The surface this nanobody covers on its target, a phage tail assembly protein, is mostly helical, with an adjoining loop, and mixes charged side chains with leucines.

Target sequence: MNKYLPINIVLQVAKEFDGKELTQLTMRPPTTNDVILSQHHATRVLADGSSHMNEAEAEMHLFAALTGTTREFIGQLEYYDYTQLGKGYDCFLLPLPQYAARCALLFPDSAMESHSPSSEASASESSATGLTTAES

Starting nanobody: EVKLVESGGGLVQPGGSLRLSCAASGSTFIPDFMGWYRQTPGKQRDLVADIGRHGSALYGDSVKGRFTISRDNTKNTVYLQMNSLKPEDTAVYYCYGYRASGPNYWGQGTQVTVSS

Predicted starting complex, target first:
């Protein structure tokens, strides 16, 4: 049975967090609460009483929660490394078969570290192109 | 209501190029993934390429190195640059949009024909 598993994202530039040098970040699968709370953190009440949610701030808060870091730390990542977190997050938005294929293609070291040694041979990069019919 | 509108299909010689476009309209959300499937008569739709909101692209084996997918989130549009076209690329190409929090969307399809 497949399930969503944490994805390890290797940083091109190591960064210090909480007294430890991090060479990679582990992004756990998002829950609904992770998404809602990140949006809440990125919402401001404007002078006219209306509210505005900043999408970019919401994403940074979300990635912080998923990696066990802070919005400030996420904001100091090299932009390339930030974009790799985004690609990891994209995988979690897919149904399980497509998630497994996309994650194995994009983050092969993470898939090897997170899975049993008895992994299926059909999870090779050639089989990662999957044939998918969209649901109506 | 989201609608997907494809354009850019047509007839081209082998070795030629085409660029497909697909715009998503009628929604304030951009799709989480946008992409293209293709279908020949009597066969299932095959993934050609898709691309996530953050640029994570996946290509079918038969098109790697020849096709390039991209998207412009500000225009809610996905593009497929098809180079070095072969007769076996002849198919109806369907735009596809996926949102984790909603229904999947399909375009009406655009014909691509590669023949001399």
């Amino acid at each position: 049975m497949n399930k969503y598993l944490p994805i390890n994202i290797v940083l091109q530039v190591a960064k210090e967090f909480d007294g430890k040098e991090l060479t990679q970040l582990t992004m756990r699968p998002p829950t609904t609460n992770d998404v809602i709370l990140s949006q809440h953190h990125a919402t401001r009440v404007l002078a006219d009483g209306s509210s505005h949610m900043n999408e970019a701030e919401a994403e940074m808060h979300l990635f912080a929660a998923l990696t066990g870091t802070t919005r400030e730390f996420i904001g100091q990542l090299e932009y390339y490394d930030y974009t790799q977190l985004g690609k990891g997050y994209d995988c979690f938005l897919l149904p399980l078969p497509q998630y497994a294929a996309r994650c194995a293609l994009l983050f092969p070291d993470s898939a090897m570290e997170s899975h049993s040694p008895s992994s299926e041979a059909s999870a090779s990069e050639s089989s990662a192109t999957g044939l998918t019919t969209a649901e109506s | 209501e989201v609608k997907l509108v494809e354009s850019g299909g047509g007839l081209v010689q082998p070795g030629g190029s085409l660029r497909l476009s697909c715009a998503a309209s009628g929604s304030t959300f951009i799709p989480d993934f946008m992409g293209w499937y293709r279908q020949t008569p009597g066969k299932q739709r095959d993934l050609v390429a898709d691309i996530g909101r953050h640029g994570s692209a996946l290509y079918g084996d038969s098109v790697k190195g020849r096709f390039t997918i991209s998207r412009d989130n500000t225009k809610n549009t996905v593009y497929l640059q098809m180079n070095s076209l072969k007769p076996e690329d002849t198919a109806v190409y369907y735009c596809y949009g996926y949102r984790a929090s909603g229904p999947n969307y399909w375009g009406q399809g655009t014909q691509v024909t590669v023949s001399s």

All structures and binding outcomes here come from computer prediction, not measurement. Residues are numbered sequentially along each chain, not by an antibody scheme, and every swap is in the binder.

## Design 1

Gly55 in CDR2 grazes target Lys87 and Asp90. What is the verdict on p.Gly55Thr?

Result: Unfavourable; predicted binding goes down. No reliable pose emerges. Threonine's branch close to the backbone may fit this loop poorly.

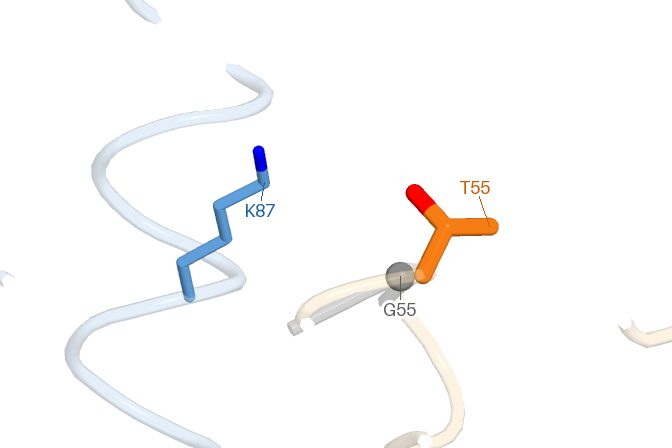
p.Gly55Thr overlaid on the earlier pose by target Lys87, with the old side chain gray, the new one orange and target residues blue. The close-ups each come from a single predicted structure, whose polar contacts are dashed; the text counts only contacts that most of the models share.

## Design 2

Asn104 in CDR3 has no lasting target contact. Is p.Asn104Gln a good idea or a bad one?

Result: Neither; predicted binding holds about steady, so the starting design stays. Gln104 is no more engaged. The pose moves: binder Ser56 gains packing on target Asp90 and a hydrogen bond to target Arg102, while binder Tyr98 loses its bond to the target backbone. These changes may cancel out.

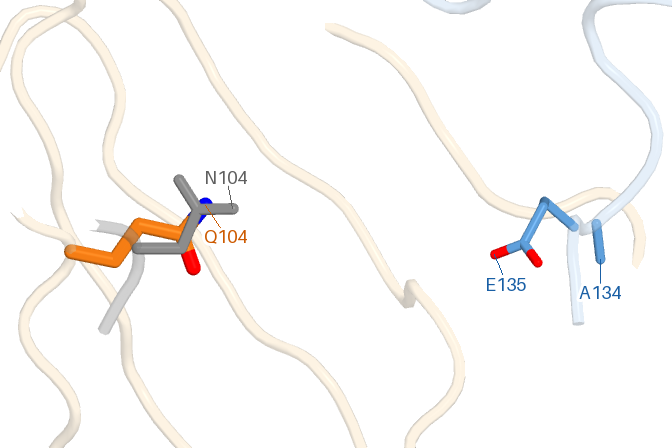
p.Asn104Gln with target Ala134 and Glu135.

## Design 3

Tyr98 in CDR3 hydrogen-bonds to the backbone of target Leu93. Would p.Tyr98Ile bind more weakly or more strongly?

Result: More weakly, the model predicts, and the pose becomes uncertain. Isoleucine is shorter and has no hydroxyl, so it probably forfeits that bond.

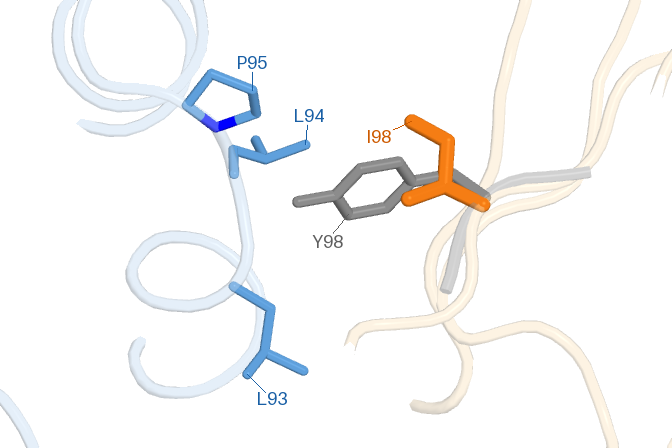
p.Tyr98Ile overlaid on the earlier pose by target Leu93, Leu94 and Pro95.

## Design 4

Asp32 in CDR1 rests against target Leu93. Does p.Asp32Tyr increase binding, decrease it or leave it unchanged?

Result: Predicted binding decreases, with no dependable placement on the target. An aromatic ring might seem a natural partner for leucine, but it may be too bulky here.

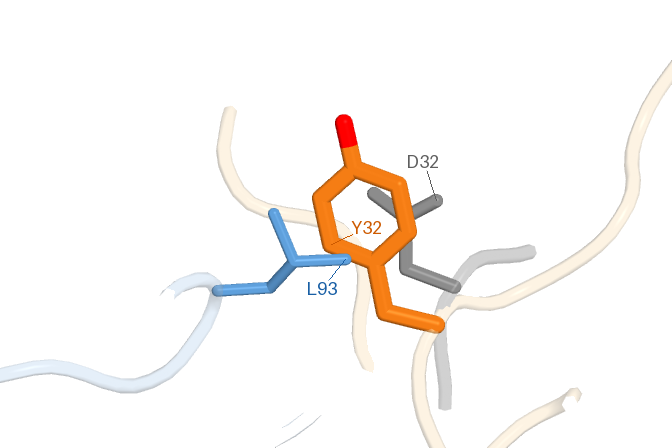
p.Asp32Tyr with target Leu93.

## Design 5

Gly52 in CDR2 just brushes target Asp90. How would you judge p.Gly52Lys?

Result: Unfavourable; computed binding falls, and no clear pose is found. Lysine could in principle pair with the aspartate, but there may be no room for a long side chain.

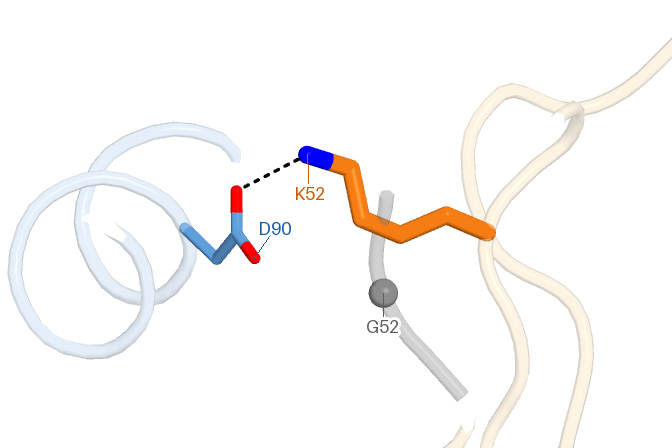
p.Gly52Lys with target Asp90.

## Design 6

In CDR2, Ser56 lies against target Lys87 and hydrogen-bonds to target Asp90 and, through backbone, Arg102. Leu58 leans on that arginine, and Tyr98 in CDR3 bonds to the target's Leu93 backbone. Good idea or bad: p.Ser56Leu + p.Leu58Asp + p.Tyr98Phe?

Result: Bad idea; predicted binding drops and the pose is unresolved. Removing hydrogen-bonding hydroxyls or charging a hydrophobic position could each hurt, but no swap can be singled out.

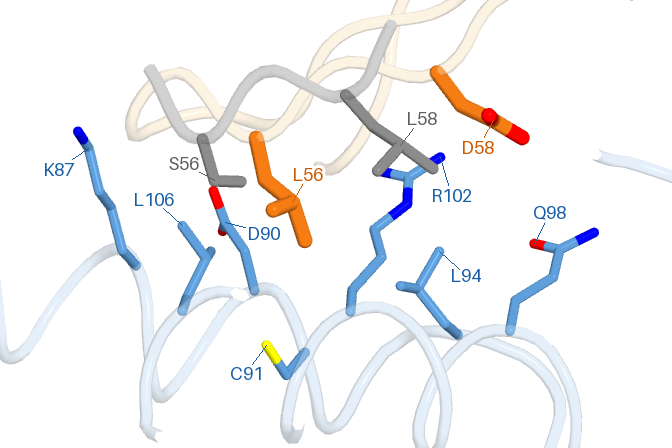
p.Ser56Leu and p.Leu58Asp amid target residues including Lys87, Asp90 and Arg102.

## Design 7

Tyr59 in CDR2 makes no regular contact with the target. Would p.Tyr59Asp bind more weakly or more strongly?

Result: More strongly, by prediction, making this the best design so far. Asp59 also stays off the target, but the binder repositions and its Ser56 now packs against target Asp90. The benefit is probably indirect.

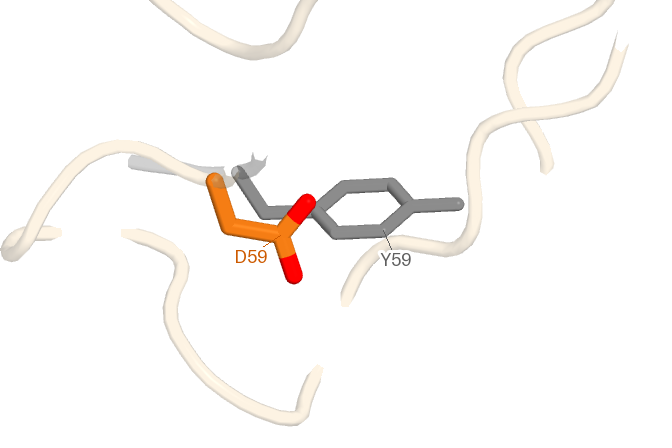
p.Tyr59Asp, with no target residue near enough to draw.

## Design 8

In the best design so far, Leu58 of CDR2 nestles against target Arg102 and Leu105. Is binding increased, decreased or unchanged by p.Leu58Ile?

Result: Decreased, in the model. Ile58 touches the same partners, so the contacts do not explain the loss. Its earlier branch point may fit less snugly.

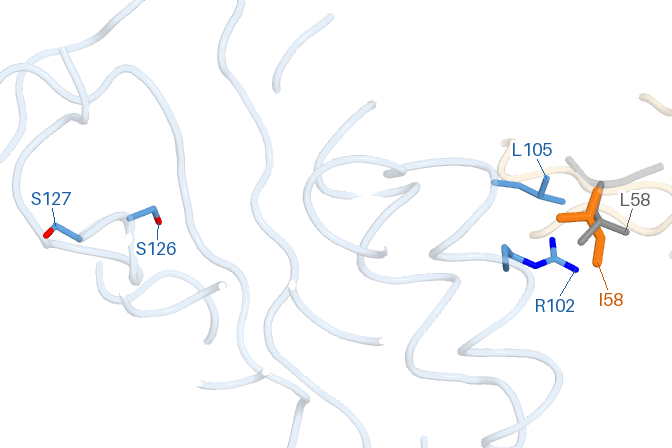
p.Leu58Ile with target Arg102, Leu105, Ser126 and Ser127.

## Design 9

Arg53 in CDR2 only skims target Asp90. What verdict does p.Arg53Ser earn?

Result: Unfavourable; expected binding goes down. Ser53 skims the same residue, and the pose changes. Losing a positive charge near the aspartate might matter, but the contacts offer no clear cause.

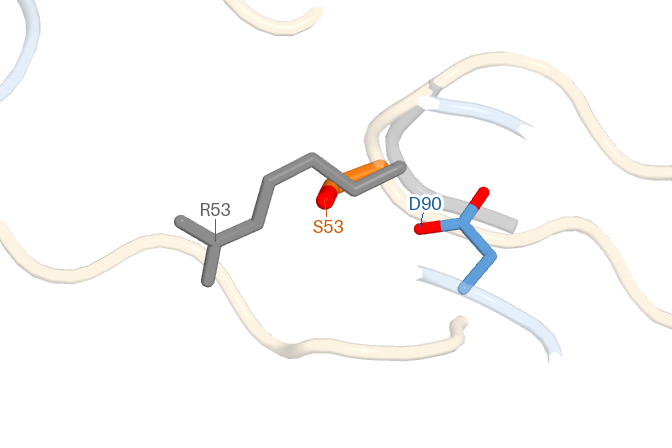
p.Arg53Ser with target Asp90.

## Design 10

His54 in CDR2 packs against and hydrogen-bonds to target Glu59, Asp90 and Gly86, the last through the glycine's backbone. Binder Asp59 and CDR3's Arg99 hold no steady contacts. Is p.His54Phe + p.Asp59Tyr + p.Arg99Asn a good or bad idea?

Result: Bad idea; predicted binding drops sharply. Phe54 sits against target Thr83 and Gly86 without hydrogen bonds, while Tyr59 and Asn99 stay unengaged. In the altered pose, binder Arg53 forms a salt bridge with target Glu59, Ser56 trades packing on target Asp90 for Leu106, and Leu58 leaves target Leu105. Losing histidine's polar ring is a plausible cause, but this design also undoes the helpful swap at position 59.

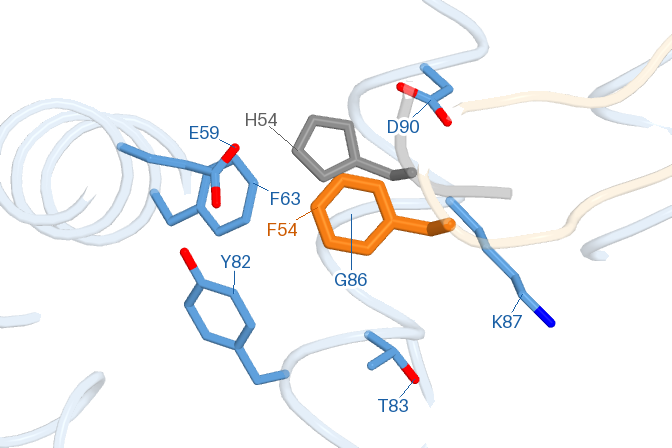
p.His54Phe amid target residues including Glu59, Thr83, Gly86 and Asp90.

## Design 11

His54 bonds to target Glu59, Gly86 and Asp90, whereas binder Gly102 and Pro103 in CDR3 have no persistent partners. Would p.His54Phe + p.Gly102Gln + p.Pro103Gly be weaker or stronger than the best design so far?

Result: Much weaker, as modelled, with no trustworthy pose. Both designs carrying Phe54 fare badly, which casts suspicion on it without isolating it. Replacing glycine and proline could also reshape CDR3.

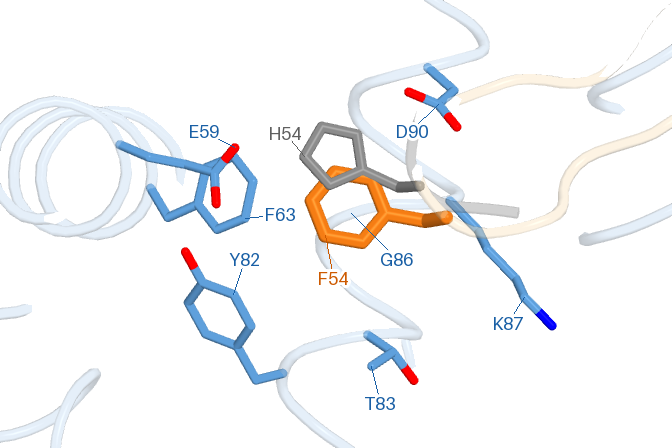
p.His54Phe with target Glu59, Phe63, Gly86, Asp90 and their neighbours.

## Design 12

Phe33 in CDR1 presses against target Asp90, Leu94 and Arg102. Does p.Phe33Arg raise binding, lower it or leave it alone?

Result: It lowers predicted binding greatly, and the binder finds no settled position. Arginine probably sacrifices the ring's packing while bringing a like charge close to the target's Arg102.

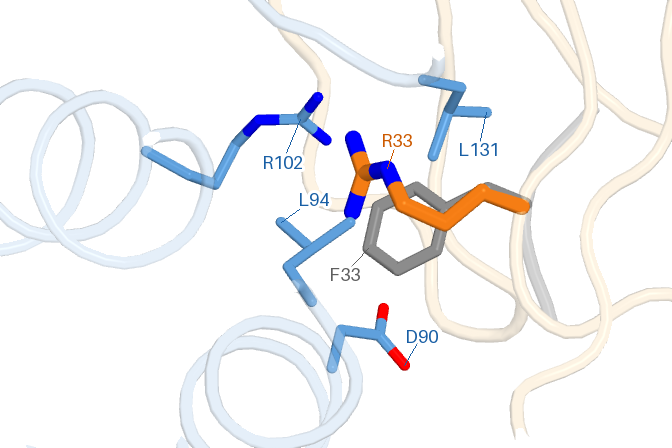
p.Phe33Arg overlaid on the earlier pose by target Asp90, Leu94, Arg102 and Leu131.

## Design 13

Asp50 in CDR2 forms a salt bridge with target Arg102 and touches target Leu131. What is your verdict on p.Asp50Tyr?

Result: Very unfavourable; computed binding plunges, leaving no credible pose. Tyrosine cannot keep the charge pair, and its bulk may also crowd the site.

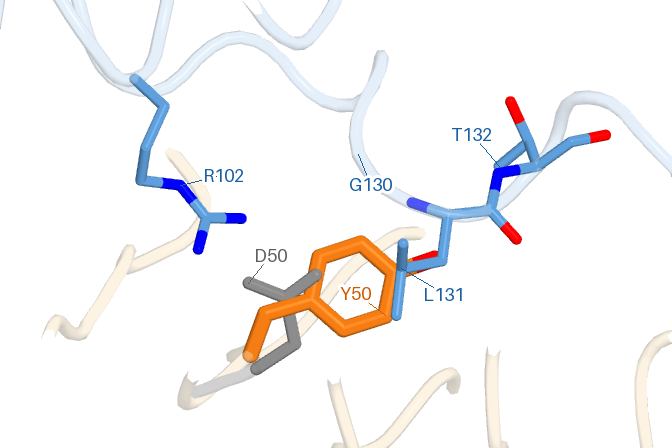
p.Asp50Tyr overlaid on the earlier pose by target Arg102, Gly130, Leu131 and Thr132.

## Design 14

Pro31 in CDR1 has no stable target contact. In CDR2, Arg53 grazes target Asp90, and Gly55 grazes target Lys87 and Asp90. Good idea or bad: p.Pro31Ile + p.Arg53Ser + p.Gly55Asn?

Result: Good idea; predicted affinity rises, and all three swaps enter the best design so far. The new residues are as marginal to the interface as the old. Binder Ser56 gains a backbone hydrogen bond to target Asp90, while His54 loses its bond to the target's Gly86 backbone.

Ser53 alone was unfavourable, so its companions or the combination probably account for the gain. Asparagine adopts glycine-like backbone angles more readily than threonine, which could explain why position 55 accepts it.

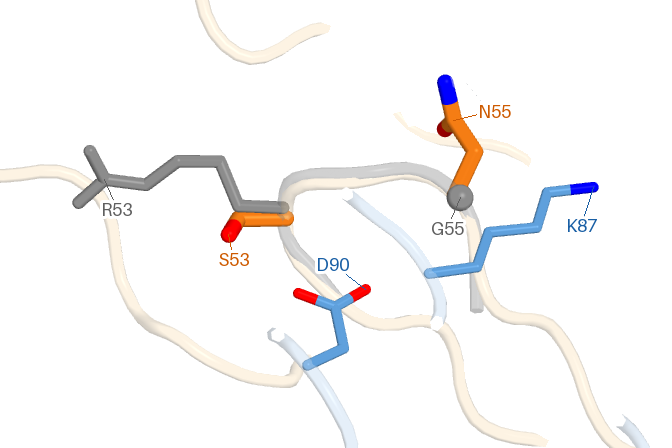
p.Gly55Asn and p.Arg53Ser with target Lys87 and Asp90.

## Design 15

Binder Asp59 in CDR2 still has no regular partner on the target. Would p.Asp59Val bind more weakly or more strongly?

Result: More strongly, according to the prediction, so it is carried forward. The pose adjusts, but Val59 makes no steady contact either, leaving the gain unexplained. Negative charge appears unnecessary here; both improvements use a side chain smaller than the original tyrosine.

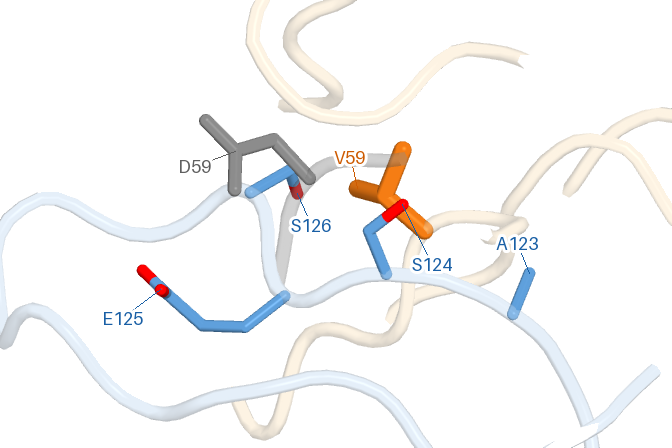
p.Asp59Val with target Ala123, Ser124, Glu125 and Ser126.

## Design 16

Asp50 in CDR2 pairs its charge with target Arg102. Is binding increased, decreased or unchanged by p.Asp50Asn?

Result: Predicted binding is decreased. The pose moves, and Asn50 makes a hydrogen bond to the arginine in place of the salt bridge. Since asparagine nearly matches aspartate in shape, the charge itself probably matters, consistent with the tyrosine result.

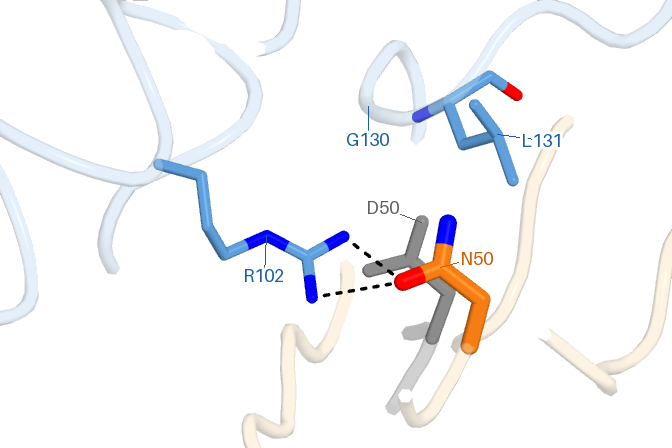
p.Asp50Asn with target Arg102, Gly130 and Leu131.

## What the target wants

The best overall is design 15, which differs from the start by p.Pro31Ile + p.Arg53Ser + p.Gly55Asn + p.Tyr59Val. It is predicted to bind far better, with a confidently modelled interface.

Final nanobody: EVKLVESGGGLVQPGGSLRLSCAASGSTFIIDFMGWYRQTPGKQRDLVADIGSHNSALVGDSVKGRFTISRDNTKNTVYLQMNSLKPEDTAVYYCYGYRASGPNYWGQGTQVTVSS

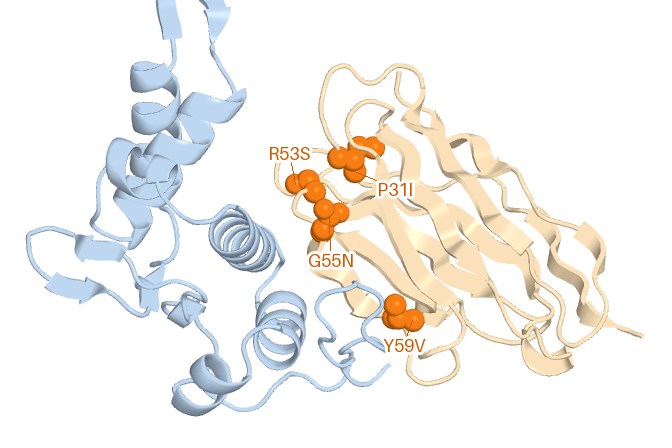
The final complex, with the target pale blue, the binder pale orange and side chains that differ from the start as orange spheres.

The predictions favour a binder built around the target's Asp90 and Arg102. That arginine is best served by a negative charge at binder position 50, an aromatic ring at 33 and leucine at 58, which also reaches target Leu105. Binder His54 hydrogen-bonds to target Glu59 and Asp90, and Ser56 to Asp90 and Arg102. Polar side chains look preferable at both, although neither was changed alone.

Around target Leu93, the predictions favour keeping binder Asp32 and Tyr98. In the final model, the tyrosine bonds to that leucine's backbone and packs on target Leu94 and Pro95, while binder Ala100 also meets Leu93.

They argue against neutralising position 50, arginine at 33, large side chains at 32 or 52, threonine at 55, and isoleucine at 58 or 98. The predicted gains come from the margins, through a smaller residue at 59 and the combined swaps at 31, 53 and 55, with the central side chains left in place.